# Antibody Fv variants against yeast LST7

The target is the protein LST7 from Saccharomyces cerevisiae.

Target sequence: MSSTVISLAHFCDKHGPRIISVTQSAEKGTLGEELLVPDYPTESYCESCLLQFPEESTRSMRCFIEDVPFITTQYSSIRYQLLNSIIKRAFSEETMIYDNMPFIFFDDLRGLNLVIGFKLYDENARGNERRYCFILTVDSRSHDDSMKMLSEHWNFIIGGFDKMIAYIKNIHKSEFLGKNKTVENNLETLNNNAFIGSYLRANKSKFGRNLVSLTDDKFLFVRIHKWNSFLLHTVMNENKLP

Starting Fv, numbered sequentially along each chain: VH: QITLKESGPTLVKPTQTLTLTCTFSGFSLRTSGVAVSWIRQPPGKALEWLALIMWEDHTRNNPSLKSRLTVTKDTSKNQVVLTMTNMDPVDTATYYCARLQQYTYFDYWGQGTLVTVSS VL: DIQMTQSPSSLSTSVGDRVTITCRASQGISSYLAWYQQKPGKAPKLLIYEASSLQSGVASRFSGSGSGTDFTFTISSLQPEDVATYFCQQFYSYPRTFGQGTKLEIK

A model of the two together, with the target as the first chain:
Amino acid sequence: MSSTVISLAHFCDKHGPRIISVTQSAEKGTLGEELLVPDYPTESYCESCLLQFPEESTRSMRCFIEDVPFITTQYSSIRYQLLNSIIKRAFSEETMIYDNMPFIFFDDLRGLNLVIGFKLYDENARGNERRYCFILTVDSRSHDDSMKMLSEHWNFIIGGFDKMIAYIKNIHKSEFLGKNKTVENNLETLNNNAFIGSYLRANKSKFGRNLVSLTDDKFLFVRIHKWNSFLLHTVMNENKLP
Amino acid sequence: QITLKESGPTLVKPTQTLTLTCTFSGFSLRTSGVAVSWIRQPPGKALEWLALIMWEDHTRNNPSLKSRLTVTKDTSKNQVVLTMTNMDPVDTATYYCARLQQYTYFDYWGQGTLVTVSS
Amino acid sequence: DIQMTQSPSSLSTSVGDRVTITCRASQGISSYLAWYQQKPGKAPKLLIYEASSLQSGVASRFSGSGSGTDFTFTISSLQPEDVATYFCQQFYSYPRTFGQGTKLEIK
């Protein structure tokens, strides 16, 4: 049976391709922790790889659209190996230029994947940039069925990703241009009281930063969760096998 | 349509325990970061946030009121209950319940109930 | 705790006038501020969220601006039904805290 997910991934300077978040529909009553990979070593994650919600201890979010639950987590126990393979392929793709130009790939193992890459400036990153992508993954029985579903929703999905990427780039640009103090009055340092994690608190300006830090938007992943849930719900509601 | 309504006693004597119930409809405590919150307003004074409870029994209390506050829920009845111990005349206020919108602000409020604390 | 200081504490103006109310946070709160209207004997009503975003169903004469520590709420042309007390509230951190309010009256 087909299963559609939206992923946000990045290329970590230390770890290579990594999933930051996965949004998917679930059965009623599913908890986000049930979708986590039990043995995944979350304590070895660097700051740039982290999914950060406004509540420090929260590792997942759930919302409902027309009684269908949508869950965002950093990992998916159901599809962990598949998603890992997908992001490795996406970040090694020679035609991805990280300029919001979409590309797709399909095979029997990874299913159909629509990828849009983008970059953010980060002076702490190799080459002063961080590479990201949003990925829609359609795992259906046939290439033809998946391509028909994607073609019916192409403009909607691309427009949806473009809007979220534009939002992220705009608030990142505002934080970058507005910040002319760096270390002493850093929002990361001064605001750690409301958002405390030992390694987040200890993070130096020379280490990788997560998207919350890069945008100065503590609700960023709440917004991504809600937007991706909306996109998935729309695709699921209008998606019927031909 | 989202609604909230406060119920409970309107007169309480000093040292007694206040118990208020918020009954709500049009939503449930199943979405991350959505909460029912208690907020009070003494006559002619500013609003003061008291406490909230989220879908996973996660609660937060205003530190200024410390252990006087307990918030519980009954999801089958769409009710949230505030218990406030050792009432004092300075606690005389209109008590509201309101919905916290996913970790942010209060988008829907009940009409409030005036609680008077006097002998 | 983040203190929210409003000014003025009261304001009396004429129908059609532009009304400006300010709110200052004791520390930076980014744009995590909401504005509420409370009519006498009624519960507060959310008008503005995230400093400048208009809540659904709220008249376009209401607006908000600001970030960091200094915030402004504006009614472009005062109407008789706008007689109320207006509060700001920060949602940057817990406890959620409110301004003391600005009572708005018609001359």

All structures and outcomes here are computed predictions, and none has been checked by experiment.

## Design 1: heavy-chain S32N

The swap S32N replaces heavy-chain Ser32, which rests against target Met61 and hydrogen-bonds to the backbone of target Arg62 through both its backbone and its side chain. By the model, the result is far less likely to bind than the starting Fv, which remains the baseline.

The variant has no reliable placement on the target. A likely reason is that serine fits so close to the target strand that the larger amide cannot take its place.

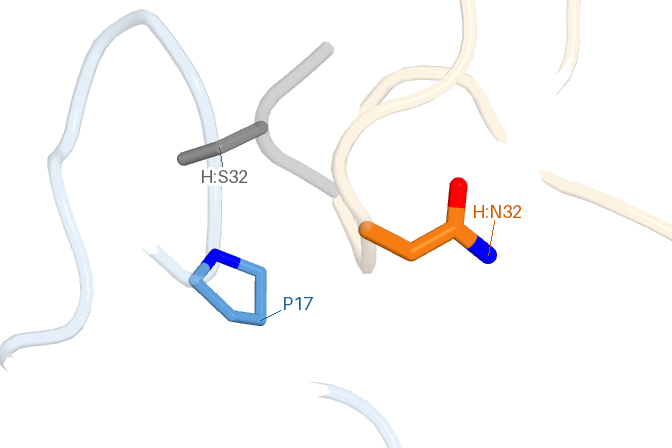
Heavy-chain S32N near target Pro17, with the old binder laid onto the new pose, the old side chain in gray, the new one in orange and the target in blue. Here and below, any dashes link polar atoms that lie close in one sampled model; the discussion ignores those that don't recur across predictions.

## Design 2: light-chain S30N

Light-chain Ser30, changed here by S30N, only grazes target Asp216. The swap is expected to help, and this design becomes the baseline.

Asn30 hydrogen-bonds to both the backbone and the side chain of target Asp216. Its amide probably reaches a loop that serine is too short to engage.

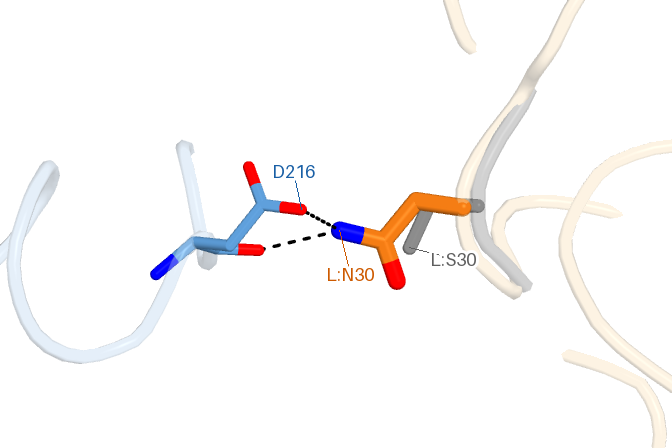
Light-chain S30N beside target Asp216.

## Design 3: heavy-chain Q102M

Heavy-chain Gln102 lies against target Lys226 and hydrogen-bonds to it. With Q102M, the modelled likelihood of binding is about the same, so the baseline keeps glutamine.

Met102 gives up the hydrogen bond but contacts target Met61, Val222 and Lys226. Elsewhere, heavy-chain Arg30 shifts from target Phe64 and Asp67 toward Leu31, Glu33 and the like-charged Arg62, while heavy-chain Trp55 loses its contact with that arginine. Added nonpolar contact may roughly offset the lost polar bond.

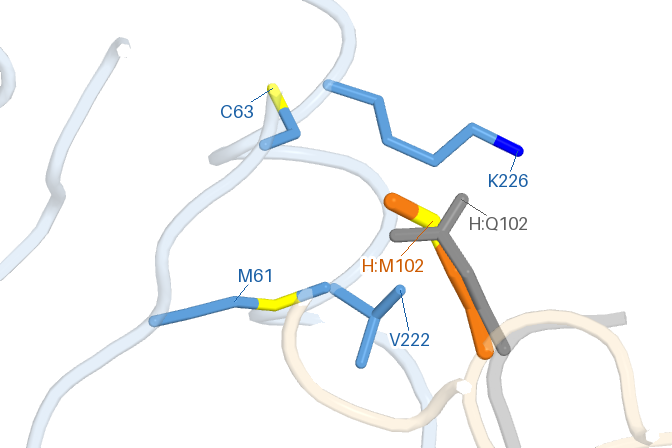
Heavy-chain Q102M among target Met61, Cys63, Val222 and Lys226.

## Design 4: heavy-chain T104W

T104W puts tryptophan in place of heavy-chain Thr104, which touches target Phe219. The swap is expected to hurt severely and is not kept.

The model cannot dock this variant with confidence. Target Phe219 is already surrounded by heavy-chain Tyr103 and light-chain Tyr32 and Phe91, so there is probably no room for an indole ring.

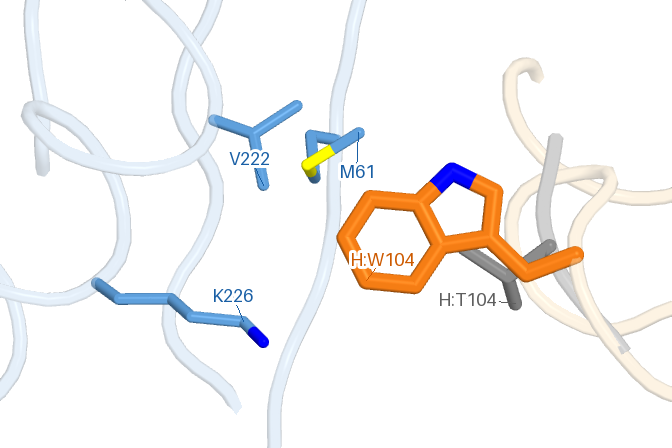
Heavy-chain T104W with target Met61, Val222 and Lys226, the old binder superimposed on the new pose.

## Design 5: light-chain N30R

The swap N30R replaces light-chain Asn30, which hydrogen-bonds to the backbone and side chain of target Asp216. The model rates this design less likely to bind than the baseline, and asparagine stays.

The arginine forms salt bridges with target Glu175 and Asp216, lies against Asp216, and hydrogen-bonds to the target backbone at Thr215 and Asp216. However, heavy-chain Arg30 loses its salt bridge to target Asp67, heavy-chain Trp55 leaves target Arg62, and heavy-chain Gln102 loses its hydrogen bond to target Lys226. Accommodating the long side chain may shift the Fv, costing more across the interface than it gains locally.

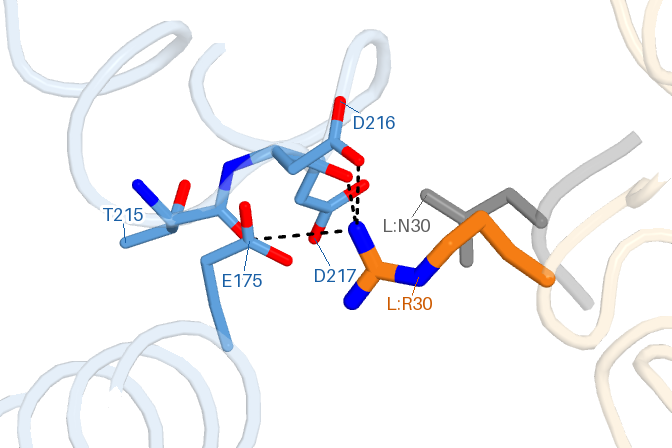
Light-chain N30R with target Glu175, Thr215, Asp216 and Asp217.

## Design 6: heavy-chain Q102D

In Q102D, aspartate replaces heavy-chain Gln102, the neutral hydrogen-bond partner of target Lys226. This design is more likely to bind, by the model, and takes over as the baseline.

Asp102 forms a salt bridge with target Lys226 and contacts both it and Val222. Light-chain Tyr92 gains contact with target Lys218, while heavy-chain Arg30 picks up target Leu31 and loses its bridge to Asp67. Since neutral glutamine and methionine fare alike, pairing with the lysine's charge is the likeliest source of the gain.

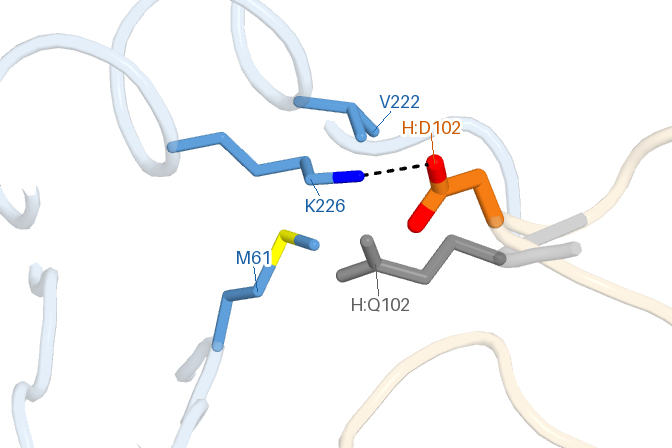
Heavy-chain Q102D with target Met61, Val222 and Lys226.

## Design 7: heavy-chain T31Y and W55Q

This design combines T31Y and W55Q. Heavy-chain Thr31 touches target Cys63, and heavy-chain Trp55 lies against target Leu36 and Arg62. Together the swaps are expected to hurt, and neither is carried forward.

Tyr31 contacts target Cys63 and Phe64 and hydrogen-bonds to the latter's backbone, but Gln55 merely brushes target Arg62. Heavy-chain Arg30 also leaves target Leu31. Losing the broad tryptophan surface may outweigh what tyrosine adds, although the two effects cannot be separated.

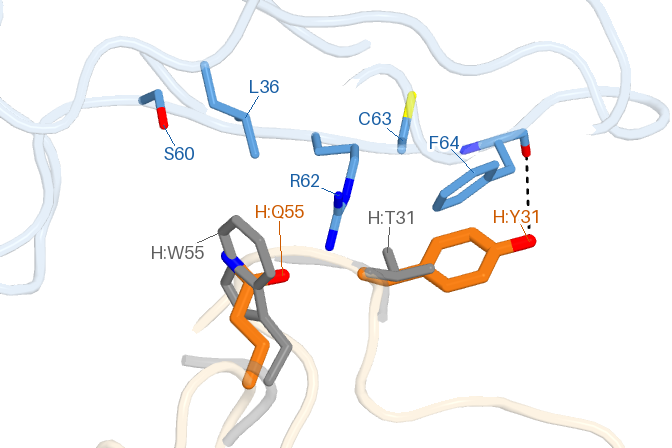
Heavy-chain T31Y and W55Q with target Leu36, Ser60, Arg62, Cys63 and Phe64.

## Design 8: heavy-chain M54N and W55I

M54N and W55I alter neighbouring heavy-chain residues: Met54, which contacts target Glu55, and Trp55, which contacts target Leu36 and Arg62. Binding is predicted to be less likely, so the baseline stands.

Asn54 makes no lasting contact with the target, and Ile55 hardly reaches target Arg62. Heavy-chain Arg30, Ser32 and Tyr103 also lose their packing against target Phe64, Arg62 and Met61, respectively. The result again suggests a need for a large ring at heavy-chain position 55, but M54N may share the cost.

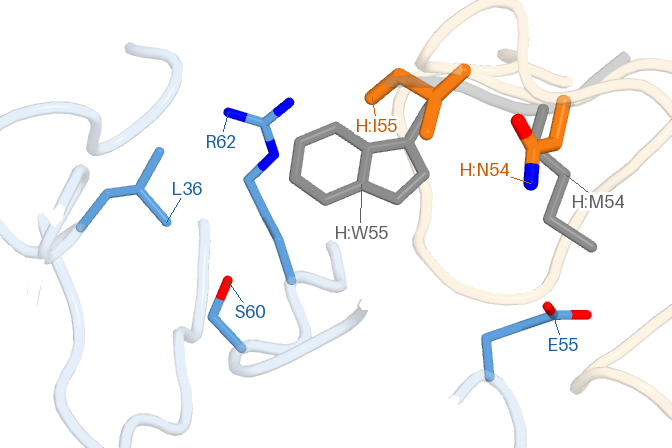
Heavy-chain M54N and W55I with target Leu36, Glu55, Ser60 and Arg62.

## Design 9: heavy-chain M54Y and E56A

Here M54Y is paired with E56A. Heavy-chain Met54 rests on target Glu55, whereas heavy-chain Glu56 has no consistent partner on the target. The pair is expected to hurt and is set aside.

Tyr54 keeps the contact with target Glu55 and adds a hydrogen bond, while Ala56 remains unengaged. Heavy-chain Trp55 comes away from target Leu36 and Arg62, and heavy-chain Arg30 from target Leu31. Either swap could be unsettling the tryptophan that sits between them.

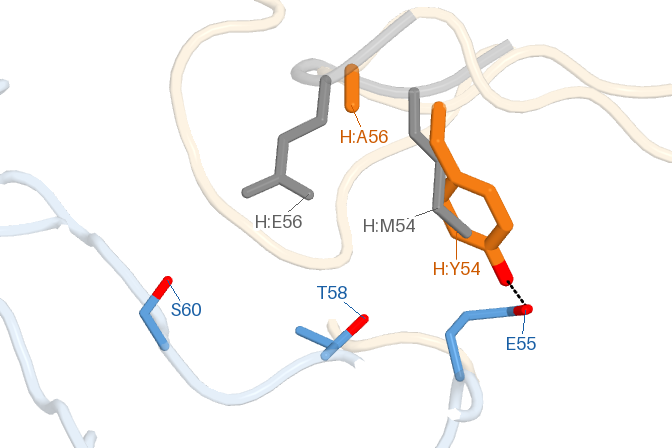
Heavy-chain M54Y and E56A with target Glu55, Thr58 and Ser60.

## Design 10: heavy-chain M54Y and H58K

M54Y now accompanies H58K. In the baseline, heavy-chain Met54 touches target Glu55, and heavy-chain His58 only skims target Ser57 and Thr58. The model finds this design more likely to bind, and both swaps enter the baseline.

Tyr54 and Lys58 both lie against target Glu55, the first with a hydrogen bond and the second with a salt bridge. Lys58 also hydrogen-bonds to target Ser57, and heavy-chain Arg30 regains its bridge to target Asp67 while leaving Leu31. A hydroxyl and a positive charge plausibly suit this acidic loop. The contrast with design 9 could reflect adding Lys58, keeping heavy-chain Glu56, or both, so the credit belongs to the pair.

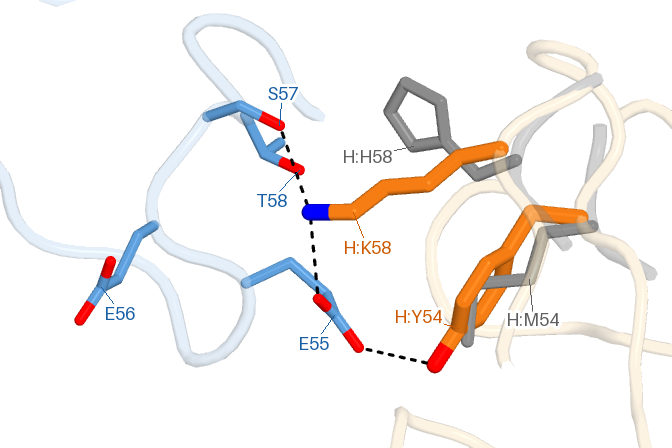
Heavy-chain M54Y and H58K with target Glu55, Glu56, Ser57 and Thr58.

## Design 11: heavy-chain Y103N and light-chain Y32Q

Y103N replaces heavy-chain Tyr103, which contacts target Pro54, Glu55, Met61, Phe219 and Val222. Y32Q replaces light-chain Tyr32, which lies against target Lys218 and Phe219 and hydrogen-bonds to Asp217 and the Lys218 backbone. The resulting Fv is far less likely to bind, by the model, and the baseline is unchanged.

No dependable structure of the complex emerges. The smaller amides probably cannot replace the aromatic packing around target Phe219, though the share of each swap is unknown.

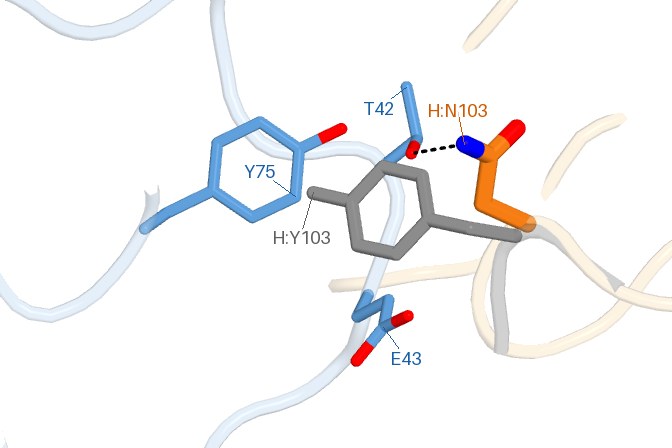
Heavy-chain Y103N with target Thr42, Glu43 and Tyr75, the old binder overlaid on the new pose.

## Design 12: heavy-chain K58H and Y103S

K58H restores histidine in place of heavy-chain Lys58, which bonds to target Glu55 and Ser57. Y103S replaces heavy-chain Tyr103, which sits among target Pro54, Glu55, Met61, Phe219 and Val222. These swaps are expected to hurt greatly, and both are dropped.

The predicted arrangement is too uncertain to assign contacts. Earlier baselines dock with heavy-chain His58, so the missing tyrosine ring is the more probable cause, although Y103S is not tested alone.

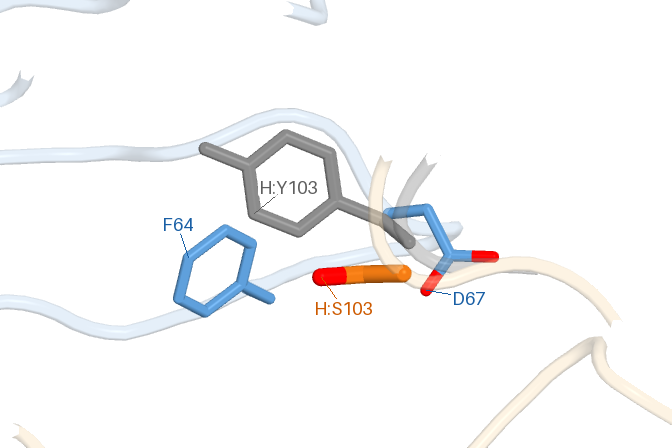
Heavy-chain Y103S with target Phe64 and Asp67, the old binder laid onto the new pose.

## Design 13: heavy-chain Q101D

Heavy-chain Gln101, the site of Q101D, makes only marginal contact with target Lys226. The swap is expected neither to help nor to hurt appreciably, and the baseline retains glutamine.

Asp101 finds no stable partner on the target. Heavy-chain Lys58 gains a hydrogen bond to the backbone of target Glu56, while light-chain Tyr32 loses its bond to target Asp217. An acid seems useful only where it is placed to meet target Lys226, as heavy-chain Asp102 already is.

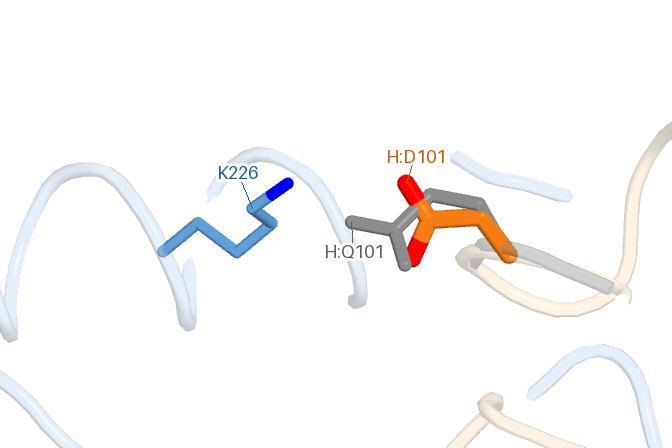
Heavy-chain Q101D near target Lys226.

## Design 14: heavy-chain R30S

R30S shortens heavy-chain Arg30, which forms a salt bridge with target Asp67, contacts target Phe64 and hydrogen-bonds through its backbone to target Arg62. By the model, binding becomes less likely, so arginine is kept.

Ser30 preserves the backbone bond and the contact with target Phe64, and heavy-chain Lys58 gains a bond to the backbone of target Glu56. The missing salt bridge is the likeliest cost, even though that bridge comes and goes among the other designs.

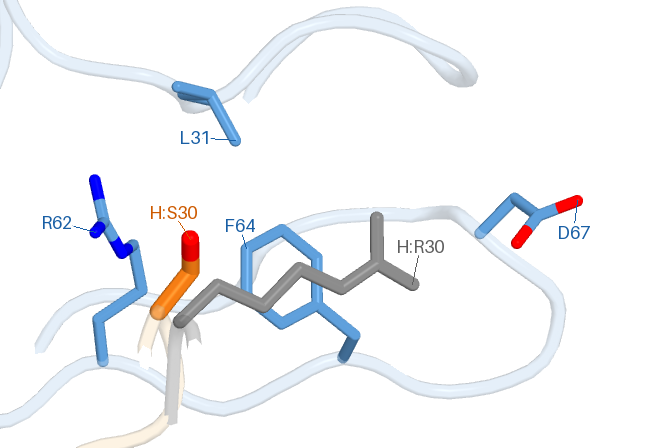
Heavy-chain R30S with target Leu31, Arg62, Phe64 and Asp67.

## The final design and what LST7 wants from a binder

The best of the series is design 10, which carries light-chain S30N and heavy-chain M54Y, H58K and Q102D. The model places it confidently and rates it far more likely to bind than the starting Fv.

Final sequence: VH: QITLKESGPTLVKPTQTLTLTCTFSGFSLRTSGVAVSWIRQPPGKALEWLALIYWEDKTRNNPSLKSRLTVTKDTSKNQVVLTMTNMDPVDTATYYCARLQDYTYFDYWGQGTLVTVSS VL: DIQMTQSPSSLSTSVGDRVTITCRASQGINSYLAWYQQKPGKAPKLLIYEASSLQSGVASRFSGSGSGTDFTFTISSLQPEDVATYFCQQFYSYPRTFGQGTKLEIK

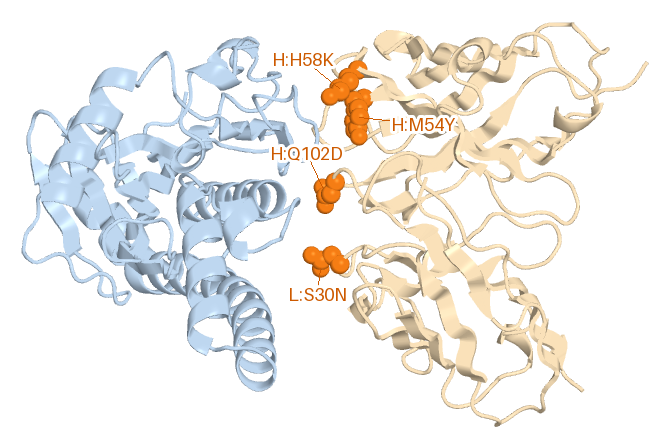
The whole final complex, with the target in pale blue, the binder in pale orange and the side chains that differ from the start as orange spheres.

The predictions favor an aromatic core around target Phe219, built from heavy-chain Tyr103 and light-chain Tyr32 and Phe91, with heavy-chain Trp55 covering target Leu36 and Arg62. Support for these rings comes from paired swaps or, for Phe91, from contacts alone.

Around that core, they favor polar side chains matched in charge and reach. Heavy-chain Asp102 meets target Lys226, heavy-chain Arg30 meets target Asp67, and heavy-chain Tyr54 and Lys58 converge on target Glu55. At light-chain position 30, asparagine suits target Asp216 better than serine or arginine. Heavy-chain Arg60 and light-chain Glu50 add salt bridges to target Glu55 and Arg223, respectively, though neither is varied.

The predictions argue against enlarging heavy-chain Ser32, placing a bulky ring at heavy-chain position 104, or trading the interface aromatics for smaller residues. They also disfavor swaps that add local contacts while loosening the rest of the interface.